A glutamine on a strand of holo-[acyl-carrier-protein] synthase from Actinomycetes stands out in this site, hydrogen-bonded by both CDR1 and CDR2 of the starting nanobody.

Target sequence: MAIRVGVDVVHISRMRRLLDQQPGLRTELFTSGERRTCGERRNGVGRLAARFAAKEAVLKAFGTGIGPRMRWIDVEIVTGALGRPSVQLYGEVAAVSARRGTQEIDVSLSHTGDVAVANAVVVTSPPDRPGEEEPSCCSS

Starting nanobody: EVQLVESGGGLVQAGESLRLSCAASGSSLPINTMGWYRQPPGKQREGVAAITSGGLKAYAESVKGRFAISKANAKNTVYLQMNSLRPEDTAVYYCKVRIGRRSYWGQGTQVTVSS

The predicted pose of the binder on its target:
């Protein structure tokens, strides 16, 4: 069993400028669920920046960063009833996670002033034969 | 002796829903991952959804937003809620559990979606 950690920090003003300058960037970086939860207005950019930091932190904890065939929307930060974040995975990120025997991903997010921060903890327990008995959810 | 009992398959029309369940028994060790795989007619088995002991959920792109995986830890049971079914979802669905470093497969349950 291995424990990996990632952290990321995002300037909210920088995120705001990028989102304002690139109309398609919101849909590239965030799922529709994340956009609904955080809101589409300027006062929601802090929450979006924190979620982007969380995606980065998760990928850093995997040790991959954003890799080939991975999309930012393959990591979704889902907000529960009491506001507690959780992670759902899709696509190539889900495939990588399955091959590594990922058992748990936990994240914590916060933002204040111009700073958004997120931490991620990834716990893995590799199978006997990586990739052979753990079919990817995203492979056909 | 690990045993997996799958249920919930059947014949439905496109747009309808089914709920699969898989109960695992015969092990004193904790289950690491429970998941669903499917084999469409004439094709290779492919992953559909998985849920881990820590509650991490993962889905194939083709079922995102339509299928939901869940578990009942006290019963060592995994569920797959399949909504908005399409003819291309027709397959034998297999439960898979990982216990320790070993994986175990169910016998499969047929899901057929008619147009």
């Amino acid at each position: 069993m291995a424990i990996r950690v990632g952290v990321d920090v995002v300037h909210i003003s920088r995120m705001r400028r990028l989102l304002d300058q690139q109309p398609g960037l919101r849909t590239e970086l965030f799922t529709s669920g994340e956009r609904r939860t955080c809101g589409e207005r300027r006062n929601g950019v802090g929450r979006l920046a924190a979620r982007f930091a969380a995606k980065e932190a998760v990928l850093k904890a995997f040790g991959t960063g954003i890799g080939p065939r991975m999309r930012w929307i393959d990591v979704e930060i889902v907000t529960g009833a009491l506001g507690r974040p959780s992670v759902q995975l899709y696509g190539e990120v889900a495939a990588v996670s399955a091959r590594r025997g990922t058992q748990e991903i936990d994240v914590s997010l916060s933002h204040t002033g111009d700073v958004a921060v997120a931490n991620a903890v990834v716990v893995t327990s590799p199978p006997d034969r990586p990739g052979e008995e753990e079919p990817s959810c995203c492979s056909s | 002796e690990v045993q997996l009992v799958e249920s919930g398959g059947g014949l439905v029309q496109a747009g309808e829903s089914l709920r699969l369940s898989c109960a695992a028994s015969g092990s004193s060790l904790p289950i690491n991952t429970m998941g669903w795989y499917r084999q469409p007619p004439g094709k290779q088995r492919e992953g559909v959804a998985a849920i881990t002991s820590g509650g991490l959920k993962a889905y194939a792109e083709s079922v995102k937003g339509r299928f939901a995986i869940s578990k009942a830890n006290a019963k060592n049971t995994v569920y797959l809620q399949m909504n908005s079914l399409r003819p291309e979802d027709t397959a034998v669905y297999y439960c898979k559990v990982r216990i320790g470093r070993r994986s175990y497969w169910g016998q499969g349950t047929q899901v057929t979606v008619s147009s």

Nothing here is measured experimentally; structures and binding effects alike are computed. Numbering runs sequentially along each chain, without an antibody scheme, and residues belong to the binder unless marked as the target's.

At the start, T33, T52, S53 and G54 hydrogen-bond to that glutamine, target Q103. L56 lies against target L89, T102 and I105, while K57 and Y59 pair backbones with target L89. Each trial mutates the best design so far, the parent sequence.

What happens with T52S, G54M, Y59N and R101E?

Prediction: A large predicted loss. The variant cannot be placed reliably, so its contacts are unknown. R101E reverses a charge that pairs with target D128, and Y59N removes a ring from against target Y90, but neither can be singled out.

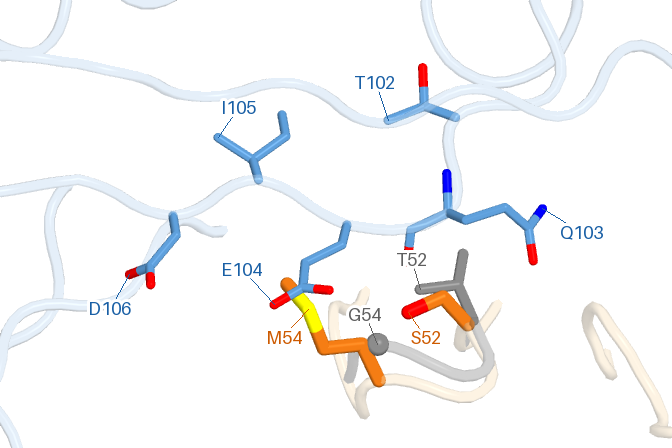
G54M and T52S overlaid on the parent's pose near target Q103 and E104, with old side chains gray, new ones orange and target residues blue. Each close-up shows one of several predicted models, with close polar atoms joined by dashes; the text goes by what most predictions agree on, which may be fewer bonds.

How about T52S with S53R, G54R and L56F?

Prediction: Predicted affinity rises, and this becomes the parent sequence. The binder shifts, and the hydrogen bonds of positions 52 and 54 move from target Q103 to E104. R54 forms salt bridges with target E104 and D106, whereas R53 hardly engages. F56 covers leucine's largely nonpolar patch, K57 adds backbone pairing with target V87, and R101 loses its salt bridge. Matching charges and a broader nonpolar face may both contribute.

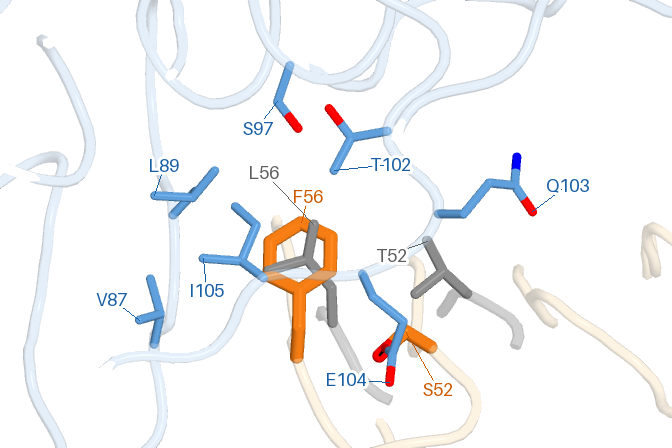
L56F and T52S near target L89, T102, E104 and I105.

What do T33V, R54G and F56I do?

Prediction: They come out far behind in the prediction, with no dependable model of the complex. Glycine cannot keep the salt bridges of R54, and branched isoleucine may fit poorly where the ring lies.

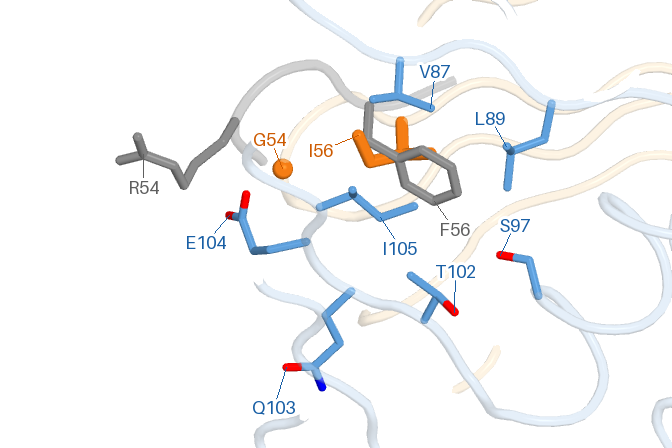
F56I and R54G near target L89, E104 and I105.

And F56R alone?

Prediction: Predicted affinity falls steeply, and no convincing arrangement emerges. F56 rests on target L89, T102 and I105, where a charged group would probably shed water with little compensation.

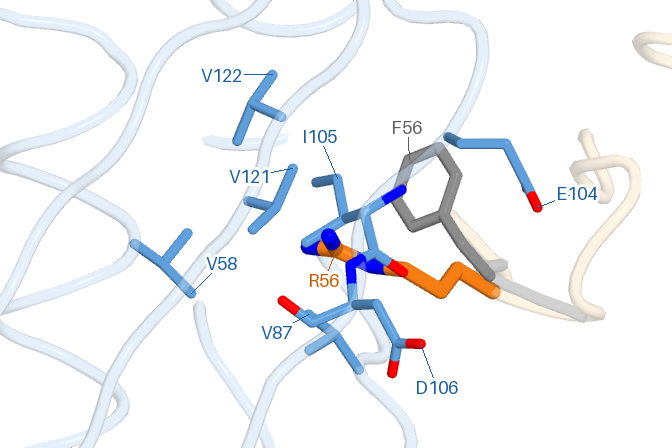
F56R overlaid on the parent's pose near target V87, E104 and I105.

What follows from N32R, F56I and R101Q?

Prediction: The set is predicted to be severely damaging, and the binder's position becomes uncertain. N32 and R101 only graze the target in the parent sequence, so suspicion falls on losing the F56 ring.

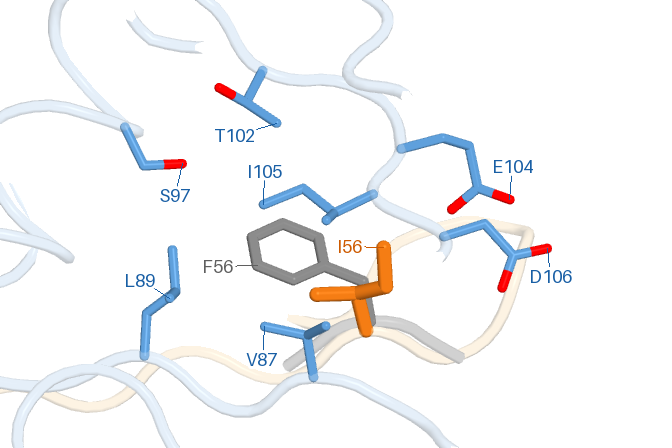
F56I overlaid on the parent's pose near target L89, T102 and I105.

How does R54N compare?

Prediction: It is predicted to impair binding. Asparagine keeps the backbone hydrogen bond to target E104 and adds a bond to the backbone of target I105, but the salt bridges disappear. Positive charge seems worth more beside these acidic residues.

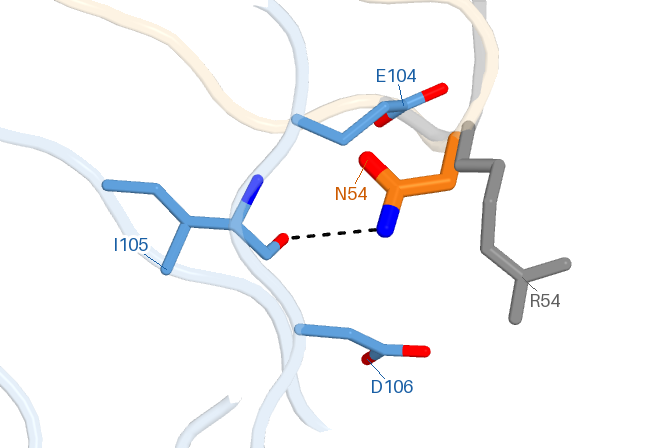
R54N beside target E104, I105 and D106.

What if CDR1 takes S28T, N32R and T33V?

Prediction: A predicted gain, and all three are carried forward. R32 now leans on target Q103, which asparagine only brushes. V33 keeps threonine's contact with that residue, and T28 has no lasting partner. Closer packing around the glutamine may help, though no mutation is isolated.

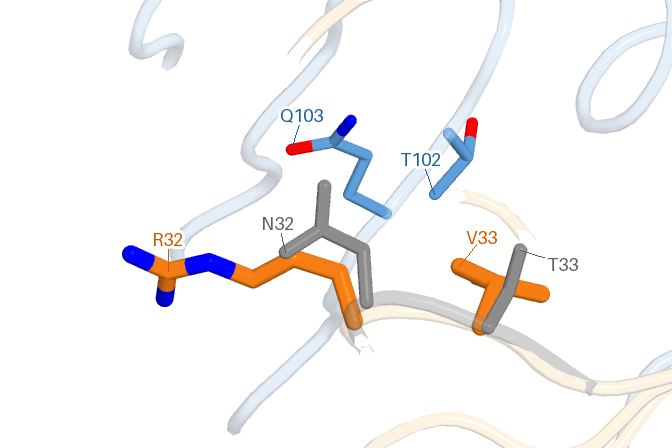
T33V and N32R beside target T102 and Q103.

Where do S52Y, G55T, F56L and K57F lead?

Prediction: To a large predicted loss, without a trustworthy structure. Tyrosine may be too bulky where S52 bonds to target E104, and threonine may crowd the space between G55 and target S86 and V87.

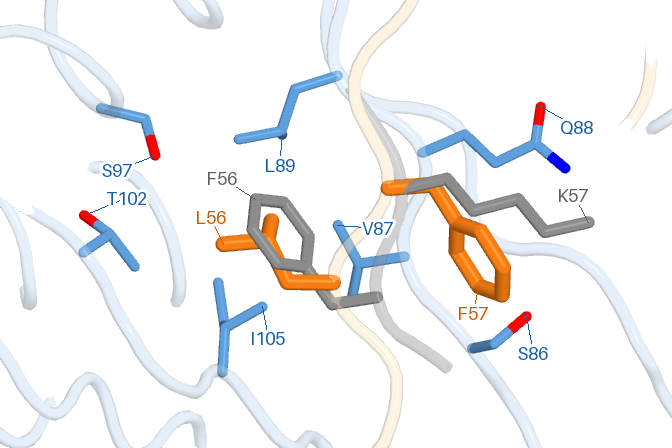
F56L and K57F near target V87, Q88, L89 and I105.

What does A50I bring?

Prediction: It comes out ahead in the prediction and joins the parent sequence. Alanine skims target C137, and isoleucine makes no stable target contact, so direct contacts do not explain this. The effect may be indirect: the binder shifts, E61 gains a hydrogen bond to the backbone of target G91, and G100 loses one to target Q103.

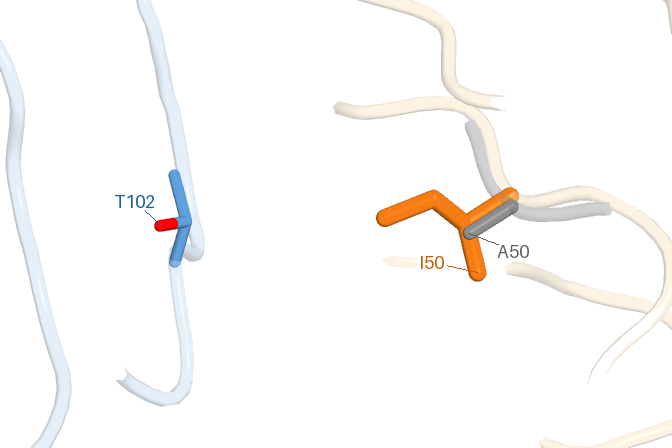
A50I with target T102.

What comes of Y59F?

Prediction: It is predicted to be tolerated, with essentially no change, and the parent sequence keeps tyrosine. Both residues pair backbones with target L89 and rest against target Y90, suggesting that the hydroxyl is dispensable.

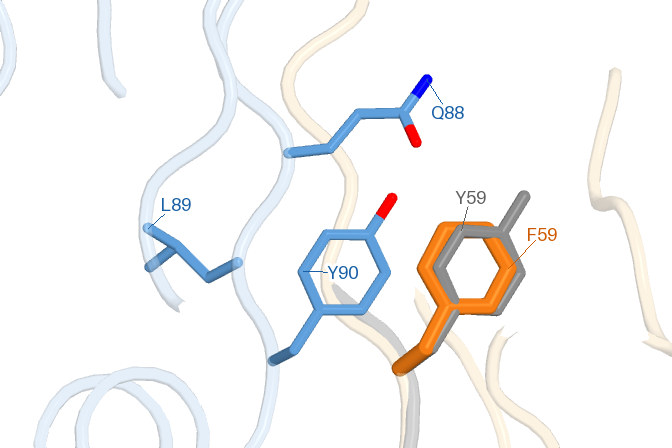
Y59F beside target Q88, L89 and Y90.

How do G55L, K57H and R98H fare?

Prediction: Predicted affinity falls sharply, and the new contacts cannot be assigned. Leucine at 55 might disturb the nearby backbone pairing with target V87 and L89, while histidine may not reach target S125 as R98 does.

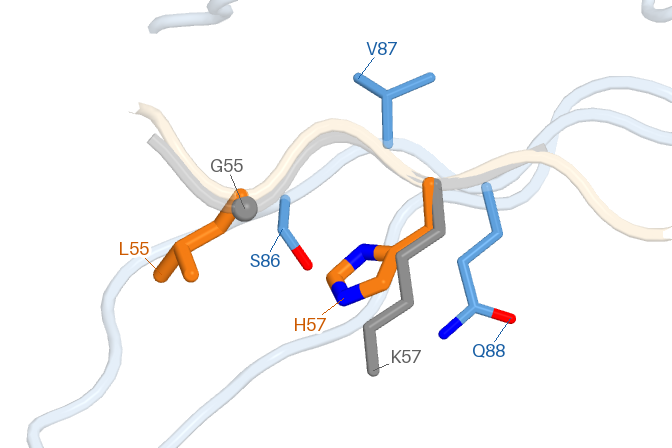
K57H and G55L beside target S86, V87 and Q88.

What about R53F, K57H, Y59W and R101I?

Prediction: They are predicted to impair binding greatly, leaving no reliable placement. R53 and R101 have little or no target contact beforehand, so the likelier trouble lies at 57 and 59, along target V87 to Y90.

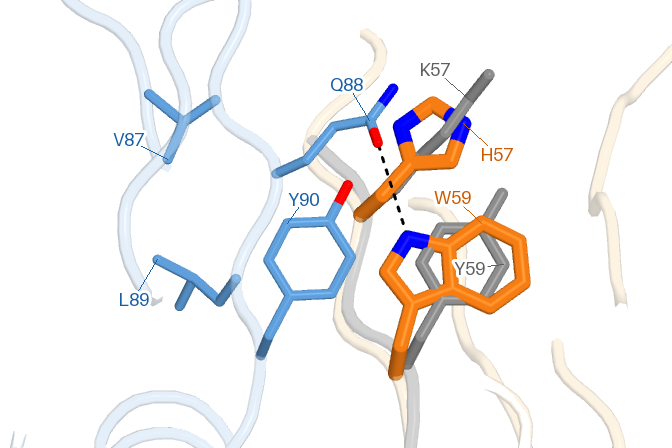
Y59W and K57H along target V87 to Y90.

What does F56R do in the present parent sequence?

Prediction: Again a large predicted loss, with no credible complex. The ring here contacts target V87, L89, T102, E104 and I105, and the repeat strengthens the inference that this patch needs a nonpolar partner.

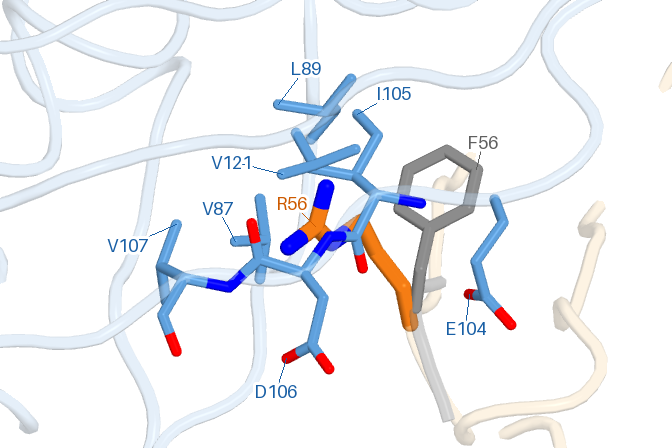
F56R overlaid on the parent's pose near target V87, L89 and I105.

What results from S52K, G55N, A58L and Y59S?

Prediction: The variant comes out far behind in the prediction. The binder shifts, L58 meets target A94, S59 bonds to target Q88, and R53 and R54 form salt bridges with target E104. However, K52 bonds to the backbone of target T102 instead of to E104, R54 loses its backbone bonds to target R84 and E104, and V33 leaves target Q103. The new contacts apparently cannot replace the old alignment.

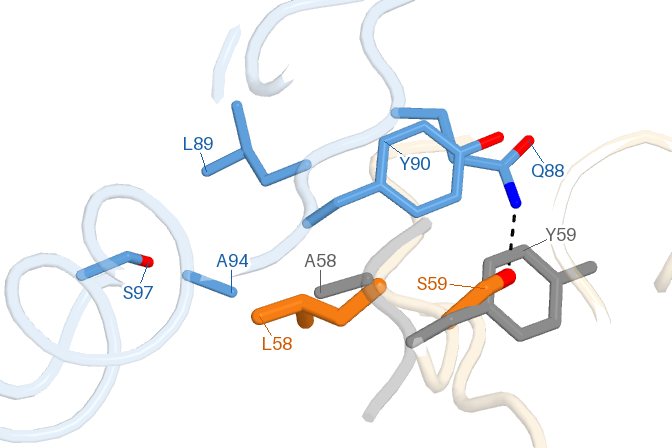
Y59S and A58L near target Q88, Y90 and A94.

And S52A, A58M and R98H?

Prediction: Predicted affinity falls a long way. M58 reaches target L89, A94, S97 and A98, well beyond alanine, but the hydrogen bonds from S52 to target E104 and from R98 to target S125 vanish. Those bonds may outweigh the added packing, or methionine may itself be a burden.

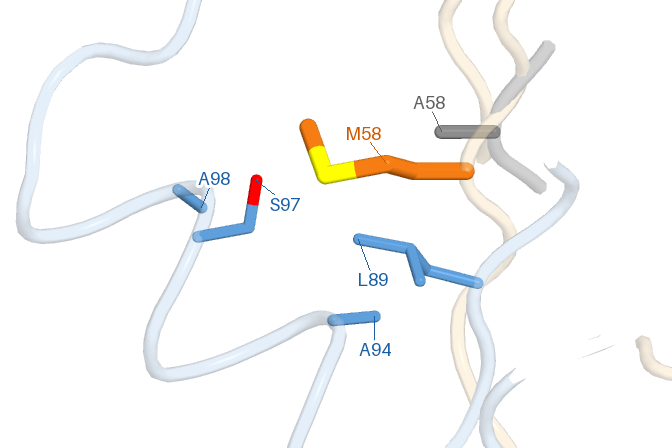
A58M near target L89, A94, S97 and A98.

What is the effect of S52D?

Prediction: It is predicted to be highly damaging, and the model finds no settled fit. Serine hydrogen-bonds to target E104, whose negative charge would probably repel aspartate.

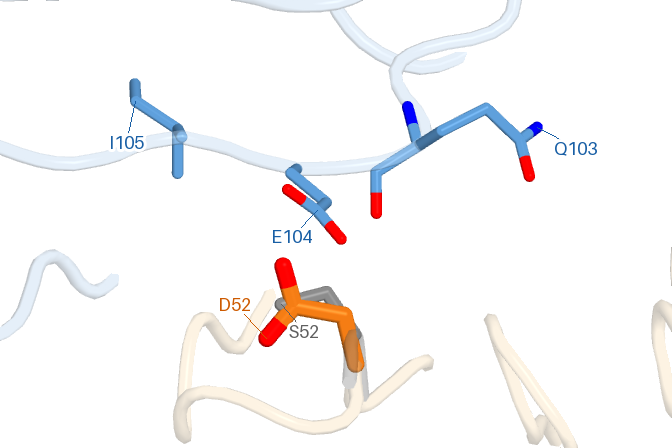
S52D beside target Q103, E104 and I105.

How do R32G, V33A, R54N and K57I compare?

Prediction: A predicted loss. The binder shifts, the smaller CDR1 residues largely release target Q103, and N54 lacks the salt bridge to target D106, echoing R54N alone. I57 preserves lysine's backbone pairing and its contact with target Q88.

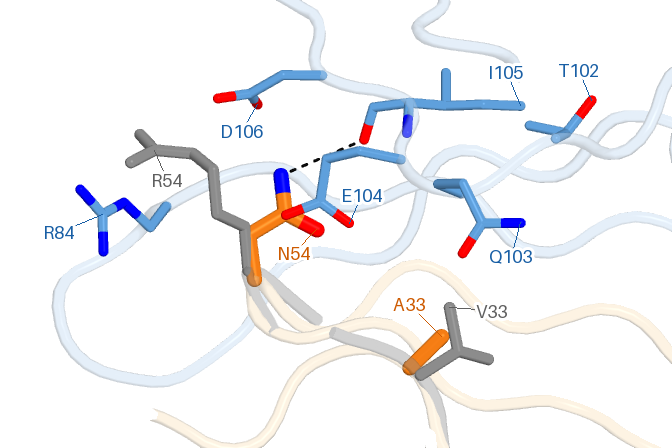
R54N and V33A near target Q103, E104 and D106.

What happens with R54P, F56G and Y59W?

Prediction: Predicted affinity falls heavily, and the arrangement is unresolved. Proline removes both the charge and the backbone NH at 54, and glycine removes the ring that covers target L89 and I105. Either could be costly, as could the larger ring at 59.

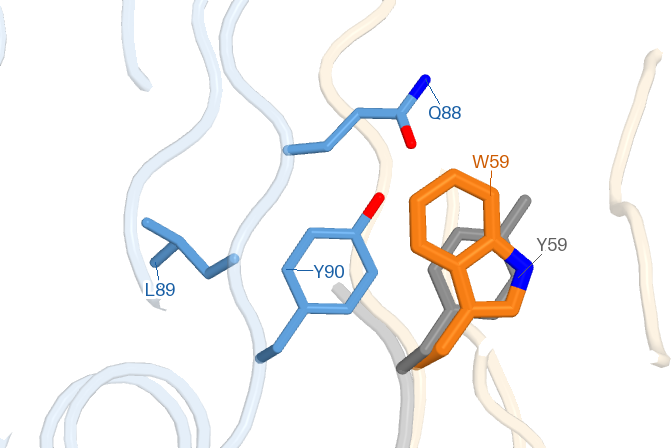
Y59W overlaid on the parent's pose near target Q88, L89 and Y90.

The best design comes from the A50I trial and carries S28T, N32R, T33V, A50I, T52S, S53R, G54R and L56F. It comes out far ahead of the start in the prediction, with a confidently modelled interface.

Final nanobody: EVQLVESGGGLVQAGESLRLSCAASGSTLPIRVMGWYRQPPGKQREGVAIISRRGFKAYAESVKGRFAISKANAKNTVYLQMNSLRPEDTAVYYCKVRIGRRSYWGQGTQVTVSS

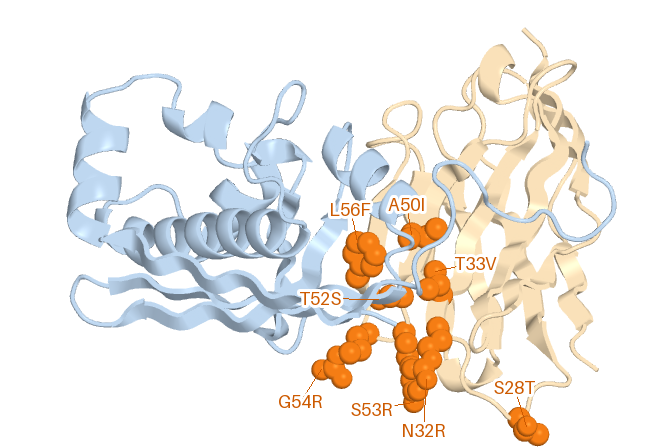
The final complex, with the target pale blue, the binder pale orange and side chains that differ from the start as orange spheres.

What, then, does this target want? The predictions favor an interface carried by CDR2: a small hydroxyl side chain at 52 for target E104, arginine at 54 near target E104 and D106, and phenylalanine at 56 on the patch around target V87, L89 and I105. The backbones of 57 and 59 pair with the target strand, and either tyrosine or phenylalanine at 59 suits target Y90. Isoleucine at 50 is also favored, as is the CDR1 set that places V33 against target Q103.

The predictions argue against arginine at 56, an acid at 52 and giving up the charge at 54. Less certainly, since those mutations come in groups, they discourage bulk at 52 and replacing G55.